# Designing a minibinder against the heme-degrading monooxygenase HmoA

This site on HmoA, a heme-degrading monooxygenase from Actinomycetes, posed a problem of mixed chemistry. Its largely helical surface placed histidines, arginines and glutamates beside leucine and alanine. Covering such a surface strips water from polar and nonpolar groups alike, so a binder has to match both their shape and their chemistry.

Target sequence: MTFRVMLRMLIHPGMEQGFERTWHEVGEAVTGHPANLGQWLARSLDEEGVYYIVSDWIDEPRFREFEHSARHLEHRTRLHPYRSSASMTTMRVVYELPGSGSR

Starting minibinder: SEIARRYGRRFEELKREVEAARGDARAFKAALDRLIRHYYEFEREIDREQARLAARGRDDAEAAAAMALLQRYAPYILEVDREYRRRYE

Structure prediction before any mutation:
Amino acid sequence: MTFRVMLRMLIHPGMEQGFERTWHEVGEAVTGHPANLGQWLARSLDEEGVYYIVSDWIDEPRFREFEHSARHLEHRTRLHPYRSSASMTTMRVVYELPGSGSR
Amino acid sequence: SEIARRYGRRFEELKREVEAARGDARAFKAALDRLIRHYYEFEREIDREQARLAARGRDDAEAAAAMALLQRYAPYILEVDREYRRRYE
Repeated sequence: MTFRVMLRMLIHPGMEQGFERTWHEVGEAVTGHPANLGQWLARSLDEEGVYYIVSDWIDEPRFREFEHSARHLEHRTRLHPYRSSASMTTMRVVYELPGSGSR
Repeated sequence: SEIARRYGRRFEELKREVEAARGDARAFKAALDRLIRHYYEFEREIDREQARLAARGRDDAEAAAAMALLQRYAPYILEVDREYRRRYE
């Protein structure tokens, strides 16, 4: 089953555009890992300054290998200046149903 | 805070372990992996404490000090990782 990681981050006021640009620039550190299935950056419409990063992995062990790697540390240091707080939630994708809008 | 002091002392211990392990590829890699794991654990602990303090409207000076310490560790760890890769990969 797909192992999904969701990071919630509060971005410093006025640094949102720089964060979005930097995240996009450095995203290969994550998507380049052979076990990564993709990642997404989403801006919250409900909480000012809040972003979610969702990343999907083949399984938990391979995510944990990435999590504890120097590559991950390098990636986090590029994003760290933009955020004041962060939290991580992990989950398994139990079912996936394609939507009618996904042509 | 006690979190910053504890994690700082452990970082210095791990730094010495890396320095002592140079010249042995397995020992150097193992020491580097412990250092990277420590960094990540420290970061998570800071984030948990910040969330807890923010819920109470409390002073974040200790979280800021801990974060500054964490930021000092990153360049060292990344340089050590580059050295390992140059020597053994």

The 89-residue binder faced the site with helices 2 and 3, and each trial edited the best design so far. All structures were computed, so every effect on binding is a prediction rather than a measurement.

## 1. E43P

E43P was predicted to impair binding severely. The binder's E43, in helix 2, had rested against target R76 and formed salt bridges with both that residue and R83. The proline variant could not be placed reliably on the target. Proline removes the charge and tends to disrupt helices, and either effect could have been responsible. The edit was discarded.

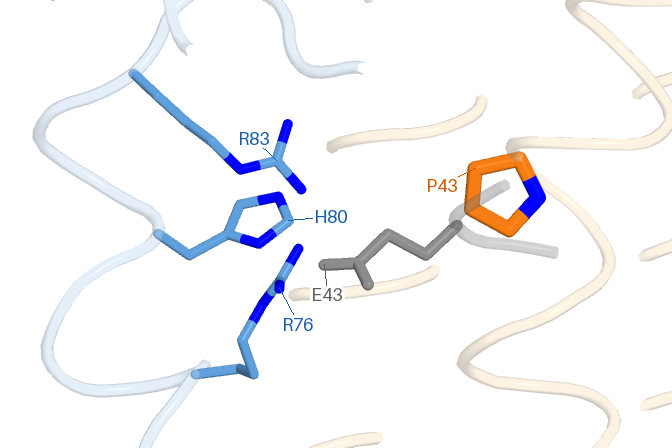
E43P, with the old side chain in gray, the new one in orange, and target R76, H80 and R83 in blue. Throughout, dashed lines are the polar contacts of just the one model drawn; a bond that most other predictions lack is treated as absent in the text.

## 2. I36V/R44P

With I36V/R44P, both in helix 2, predicted binding was reduced. I36 had touched target H68, S69 and A70, whereas the shorter valine reached only A70. Proline removed R44's salt bridge to target E67, along with its close approach to the like-charged R64. Binder R37 also lost hold of target H68. Poorer packing or a strained helix could explain the result, but the edits were not tested separately. Neither was kept.

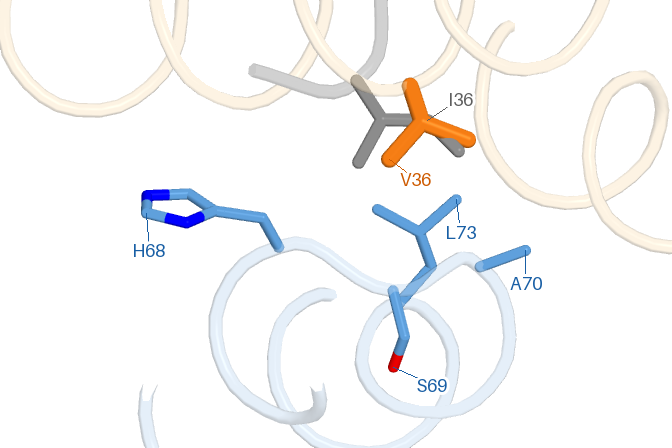
I36V beside target H68, S69, A70 and L73.

## 3. D81L

D81L ranked worse than the starting design and was dropped. The aspartate, in helix 3, had lain against target A70. Leucine might seem a natural partner for alanine, but the variant had no dependable modeled position on the target, so the contacts left the cause unexplained.

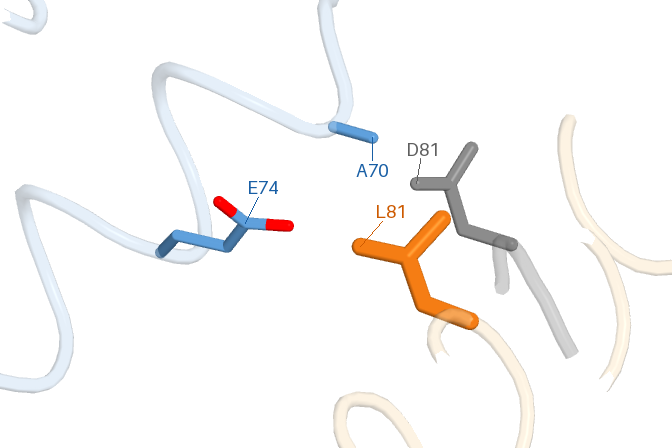
D81L near target A70 and E74.

## 4. Y39A

Y39A was predicted to improve binding greatly. This helix 2 position touched target L73 both before and after, but the binder shifted on the site. Its Y40 gained hydrogen bonds to the backbone of target E67 and S69, and its D47 bonded to target H80. In exchange, I36 left target H68 and S69, and R37 lost its hydrogen bond to H68. The bulky tyrosine had probably kept the helix from settling into a better position. This became the best design so far.

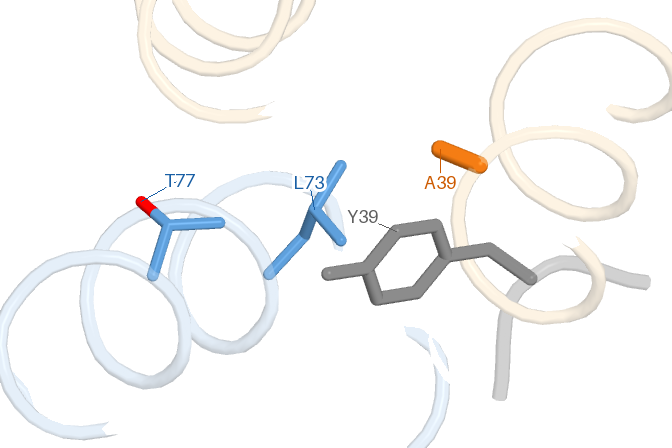
Y39A with target L73 and T77.

## 5. A74I

Predicted binding was essentially unchanged by A74I. In helix 3, alanine had contacted target L73, E74 and T77, while isoleucine met only L73 and T77. The binder shifted, bringing I36 back to target S69 but costing Y40 its bonds to the backbone of target E67 and S69. Gains and losses may have canceled out, and alanine stayed.

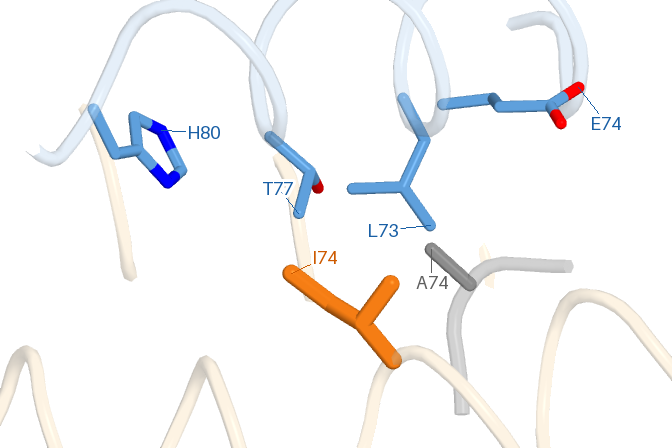
A74I among target L73, E74, T77 and H80.

## 6. Y40V/I77N

The pair Y40V/I77N was predicted to impair binding. In helix 2, Y40 had hydrogen-bonded to target H72 and the backbone of E67, S69 and L73, whereas valine simply leaned against E67 and H68. In helix 3, I77 had packed against target L73, which asparagine only grazed. The binder also moved. Lost hydrogen bonds and a poorer partner for the target leucine were both plausible causes, and neither edit was retained.

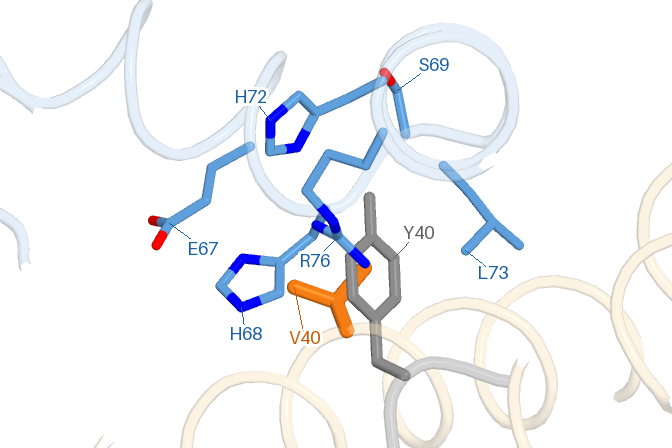
Y40V facing target E67, H68, S69, H72 and L73.

## 7. Y40N/A54R

Y40N/A54R ranked better than the best design so far. Asparagine traded the tyrosine's contacts for a hydrogen bond to target R76. Farther along helix 2, where A54 had made no lasting contact, arginine reached the backbone of target S84, in a strand. A compact polar group and a long hydrogen-bond donor could each have helped, but their shares could not be separated. Both were carried forward with Y39A.

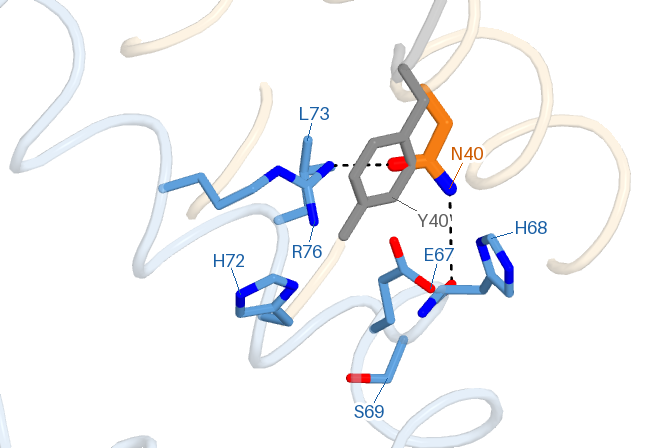
Y40N with target E67, S69, H72, L73 and R76.

## 8. M67S

Predicted binding was reduced by M67S. The binder's methionine, in helix 3, had lain across target T77 and H80. Serine hydrogen-bonded to H80 instead, and binder Q71 lost its bond to the backbone of target T77. The new polar contact apparently could not replace the packing of a long, flexible side chain, so methionine remained.

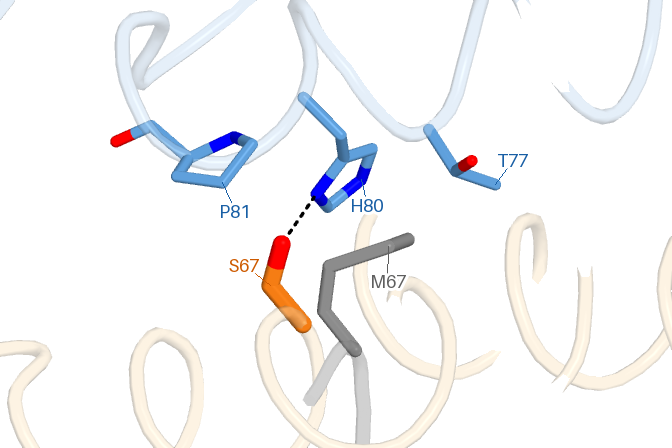
M67S next to target T77, H80 and P81.

## 9. R44Y

R44Y was predicted to improve binding. By this stage R44, in helix 2, no longer had a consistent partner. Tyrosine packed against target E67, H72 and R76 and hydrogen-bonded to E67 and H72, suggesting that a ring with a polar tip suited this patch.

Binder R37 also regained target H68. N40 gave up its bond to target R76, and in the resulting design it bonded to target H72 and the backbone of E67, S69 and L73. R44Y joined the best design so far.

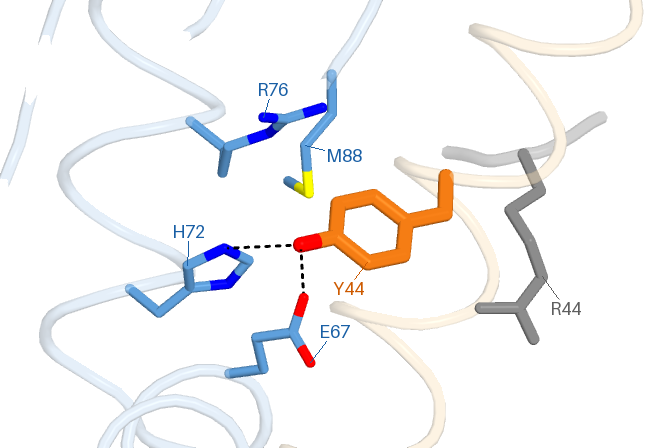
R44Y alongside target E67, H72, R76 and M88.

## 10. E43F

E43F ranked worse and was set aside. Phenylalanine lay against target R76, T77 and H80, but it could not reproduce the glutamate's salt bridges to R76 and R83 or its hydrogen bond to H80. Binder Y44 also lost contact with target R76. Nonpolar bulk seemed a poor substitute for negative charge beside these arginines.

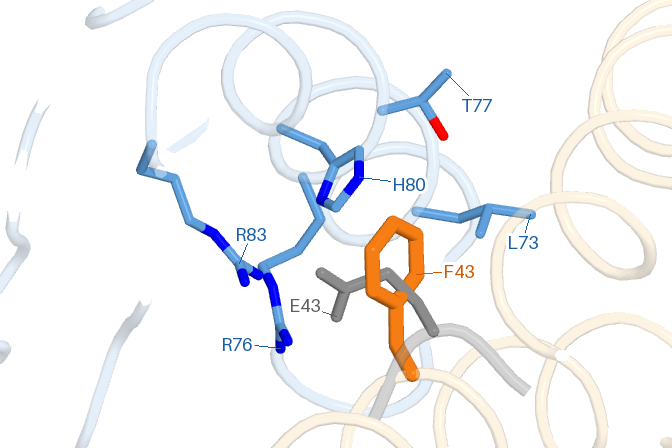
E43F near target R76, T77, H80 and R83.

## 11. N40F/R54A

With N40F/R54A, predicted binding was reduced. Phenylalanine touched target H68 and L73 but made none of the asparagine's hydrogen bonds, while alanine lost the arginine's link to target S84. Binder R37 came away from target H68 as well. Both edits removed polar contacts, so neither could take the blame alone. N40 and R54 were retained.

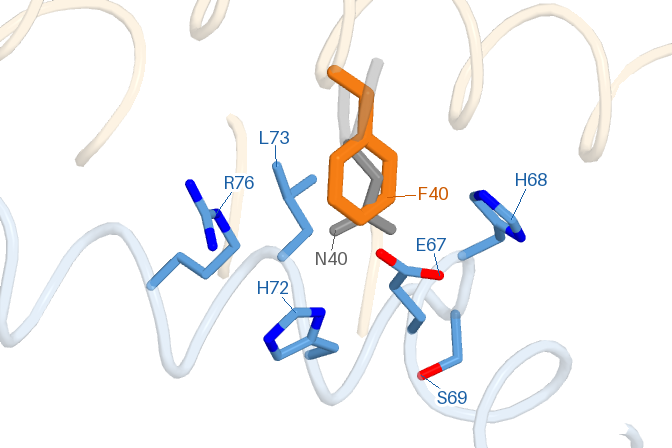
N40F beside target E67, H68, S69, H72 and L73.

## 12. R37S

R37S was predicted to impair binding. From helix 2, arginine had both packed against and hydrogen-bonded to target H68, which serine hardly reached. With no other contact changes apparent, the simplest reading was that this position needed a longer side chain. Arginine stayed.

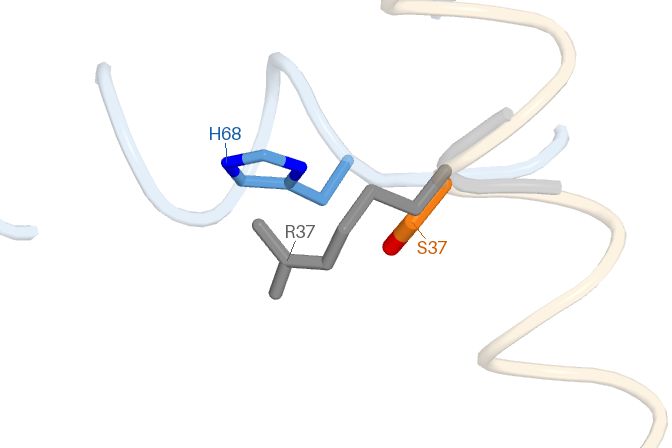
R37S opposite target H68.

## 13. N40H/Y44S

N40H/Y44S ranked far worse and was rejected. Histidine kept a bond to the backbone of target S69 and added one to R76, but lost those to E67, H72 and L73. Serine gave up the tyrosine's contacts with target E67 and H72 and only brushed R76. Binder R37 again lost target H68. Neighboring turns of helix 2 had been disturbed together, so this trial alone could not apportion the loss.

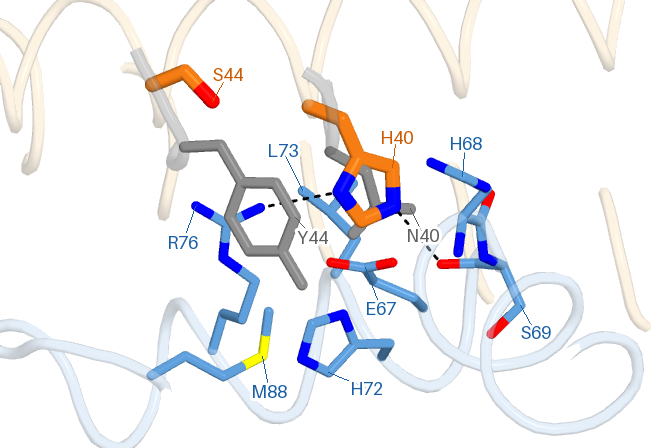
N40H/Y44S with target E67, H68, S69, H72, L73 and R76.

## 14. N40H

Predicted binding was sharply reduced by N40H alone. Histidine bonded to the backbone of target H68 and S69, but the asparagine's bonds to E67, H72 and L73 disappeared. Binder I36 lost target S69, and R37 lost H68. Polarity was evidently insufficient, perhaps because the larger ring could not match the amide's geometry. This edit could thus produce a large drop without Y44S, and it was not kept.

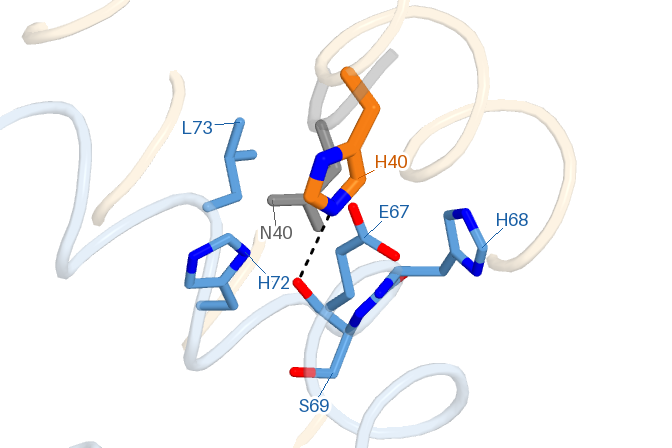
N40H among target E67, H68, S69, H72 and L73.

## 15. Y44F

Y44F was predicted to impair binding. The ring still met target E67 and H72, but without the hydroxyl it no longer hydrogen-bonded to them, and contact with R76 was lost. Binder E43 also lost its bond to target H80. This close comparison suggested that the hydroxyl contributed beyond the ring's packing, and tyrosine remained.

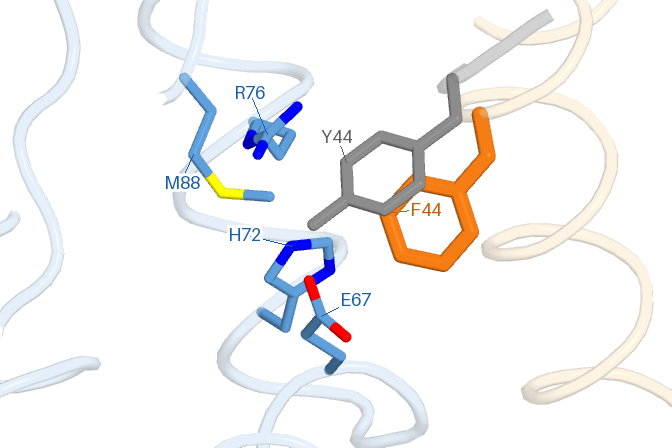
Y44F against target E67, H72, R76 and M88.

## 16. A39Y/N40F

The combination A39Y/N40F ranked worse. The restored tyrosine touched target L73, as alanine had. Phenylalanine packed against target H72, L73 and R76 without the asparagine's hydrogen bonds, and binder Y44 lost target H72. Adjacent rings may have crowded the interface, although the lost bonds offered another explanation. Neither edit was adopted.

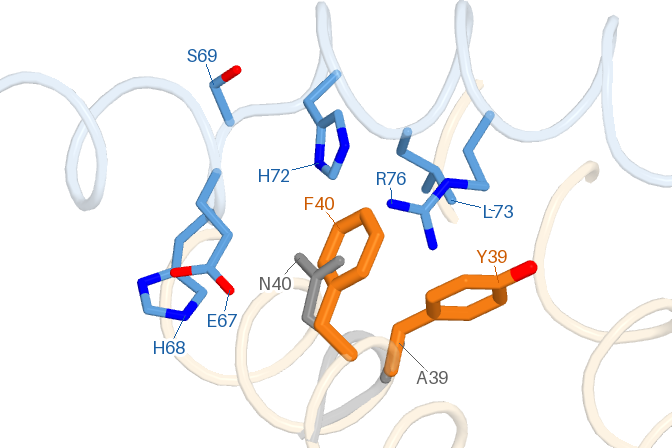
A39Y/N40F, with the old binder overlaid on the new pose, near target E67, H68, H72, L73 and R76.

## 17. E43R

With E43R, predicted binding was greatly reduced. Arginine still touched target R76 and hydrogen-bonded to T77, but the salt bridges were gone and its positive charge sat near target R83. Binder D47 also lost its salt bridge to target R76. Repulsion probably explained why the penalty exceeded that of neutral phenylalanine. Glutamate was kept.

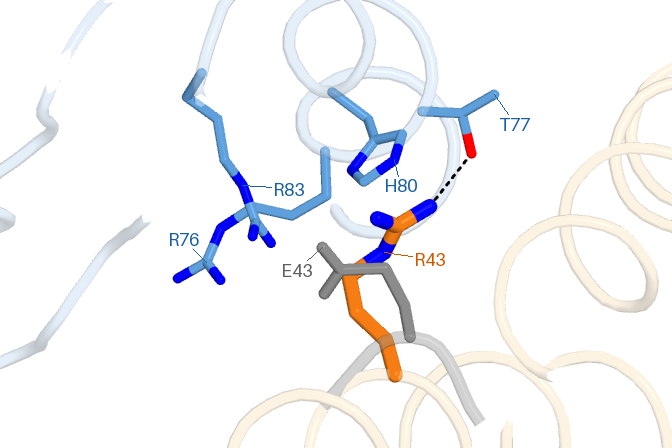
E43R facing target R76, T77, H80 and R83.

## What the predictions favored

The best design overall was Y39A/Y40N/R44Y/A54R, reached in trial 9. It ranked far better than the start, and its interface was modeled with confidence.

Final sequence: SEIARRYGRRFEELKREVEAARGDARAFKAALDRLIRHANEFEYEIDREQARLRARGRDDAEAAAAMALLQRYAPYILEVDREYRRRYE

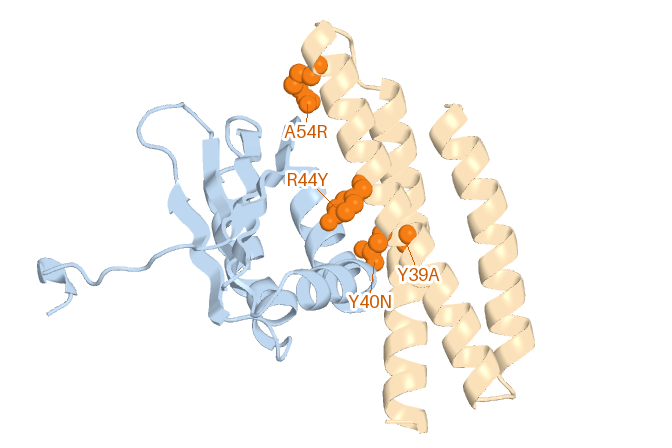
The final complex, with the target in pale blue, the binder in pale orange, and side chains that differ from the start as orange spheres.

Helix 2 carried most of the interface. The predictions favored a small residue at binder position 39, against target L73, and a compact amide at 40, bonding to target H72 and the nearby backbone. They also favored tyrosine at 44, offering both ring and hydroxyl to target E67 and H72, and a long donor such as arginine at 37 for target H68. Glutamate at 43 outranked every replacement and, with D47, matched the charge of target R76 and R83. R54 extended the interface to target S84, although its own benefit was never isolated.

On helix 3, the predictions favored keeping binder M67 against target H80 and D81 beside target A70. Support for nonpolar I77 against target L73 came only from a paired edit, and extra bulk at binder position 74 brought no gain.

The choices to avoid, on these predictions, were proline within helix 2, loss or reversal of the charge at 43, a bulky ring at 39, histidine at 40, phenylalanine at 44, serine at 37 or 67, and leucine at 81. Nonpolar residues at 40 also looked unfavorable, though they were only tried alongside other edits.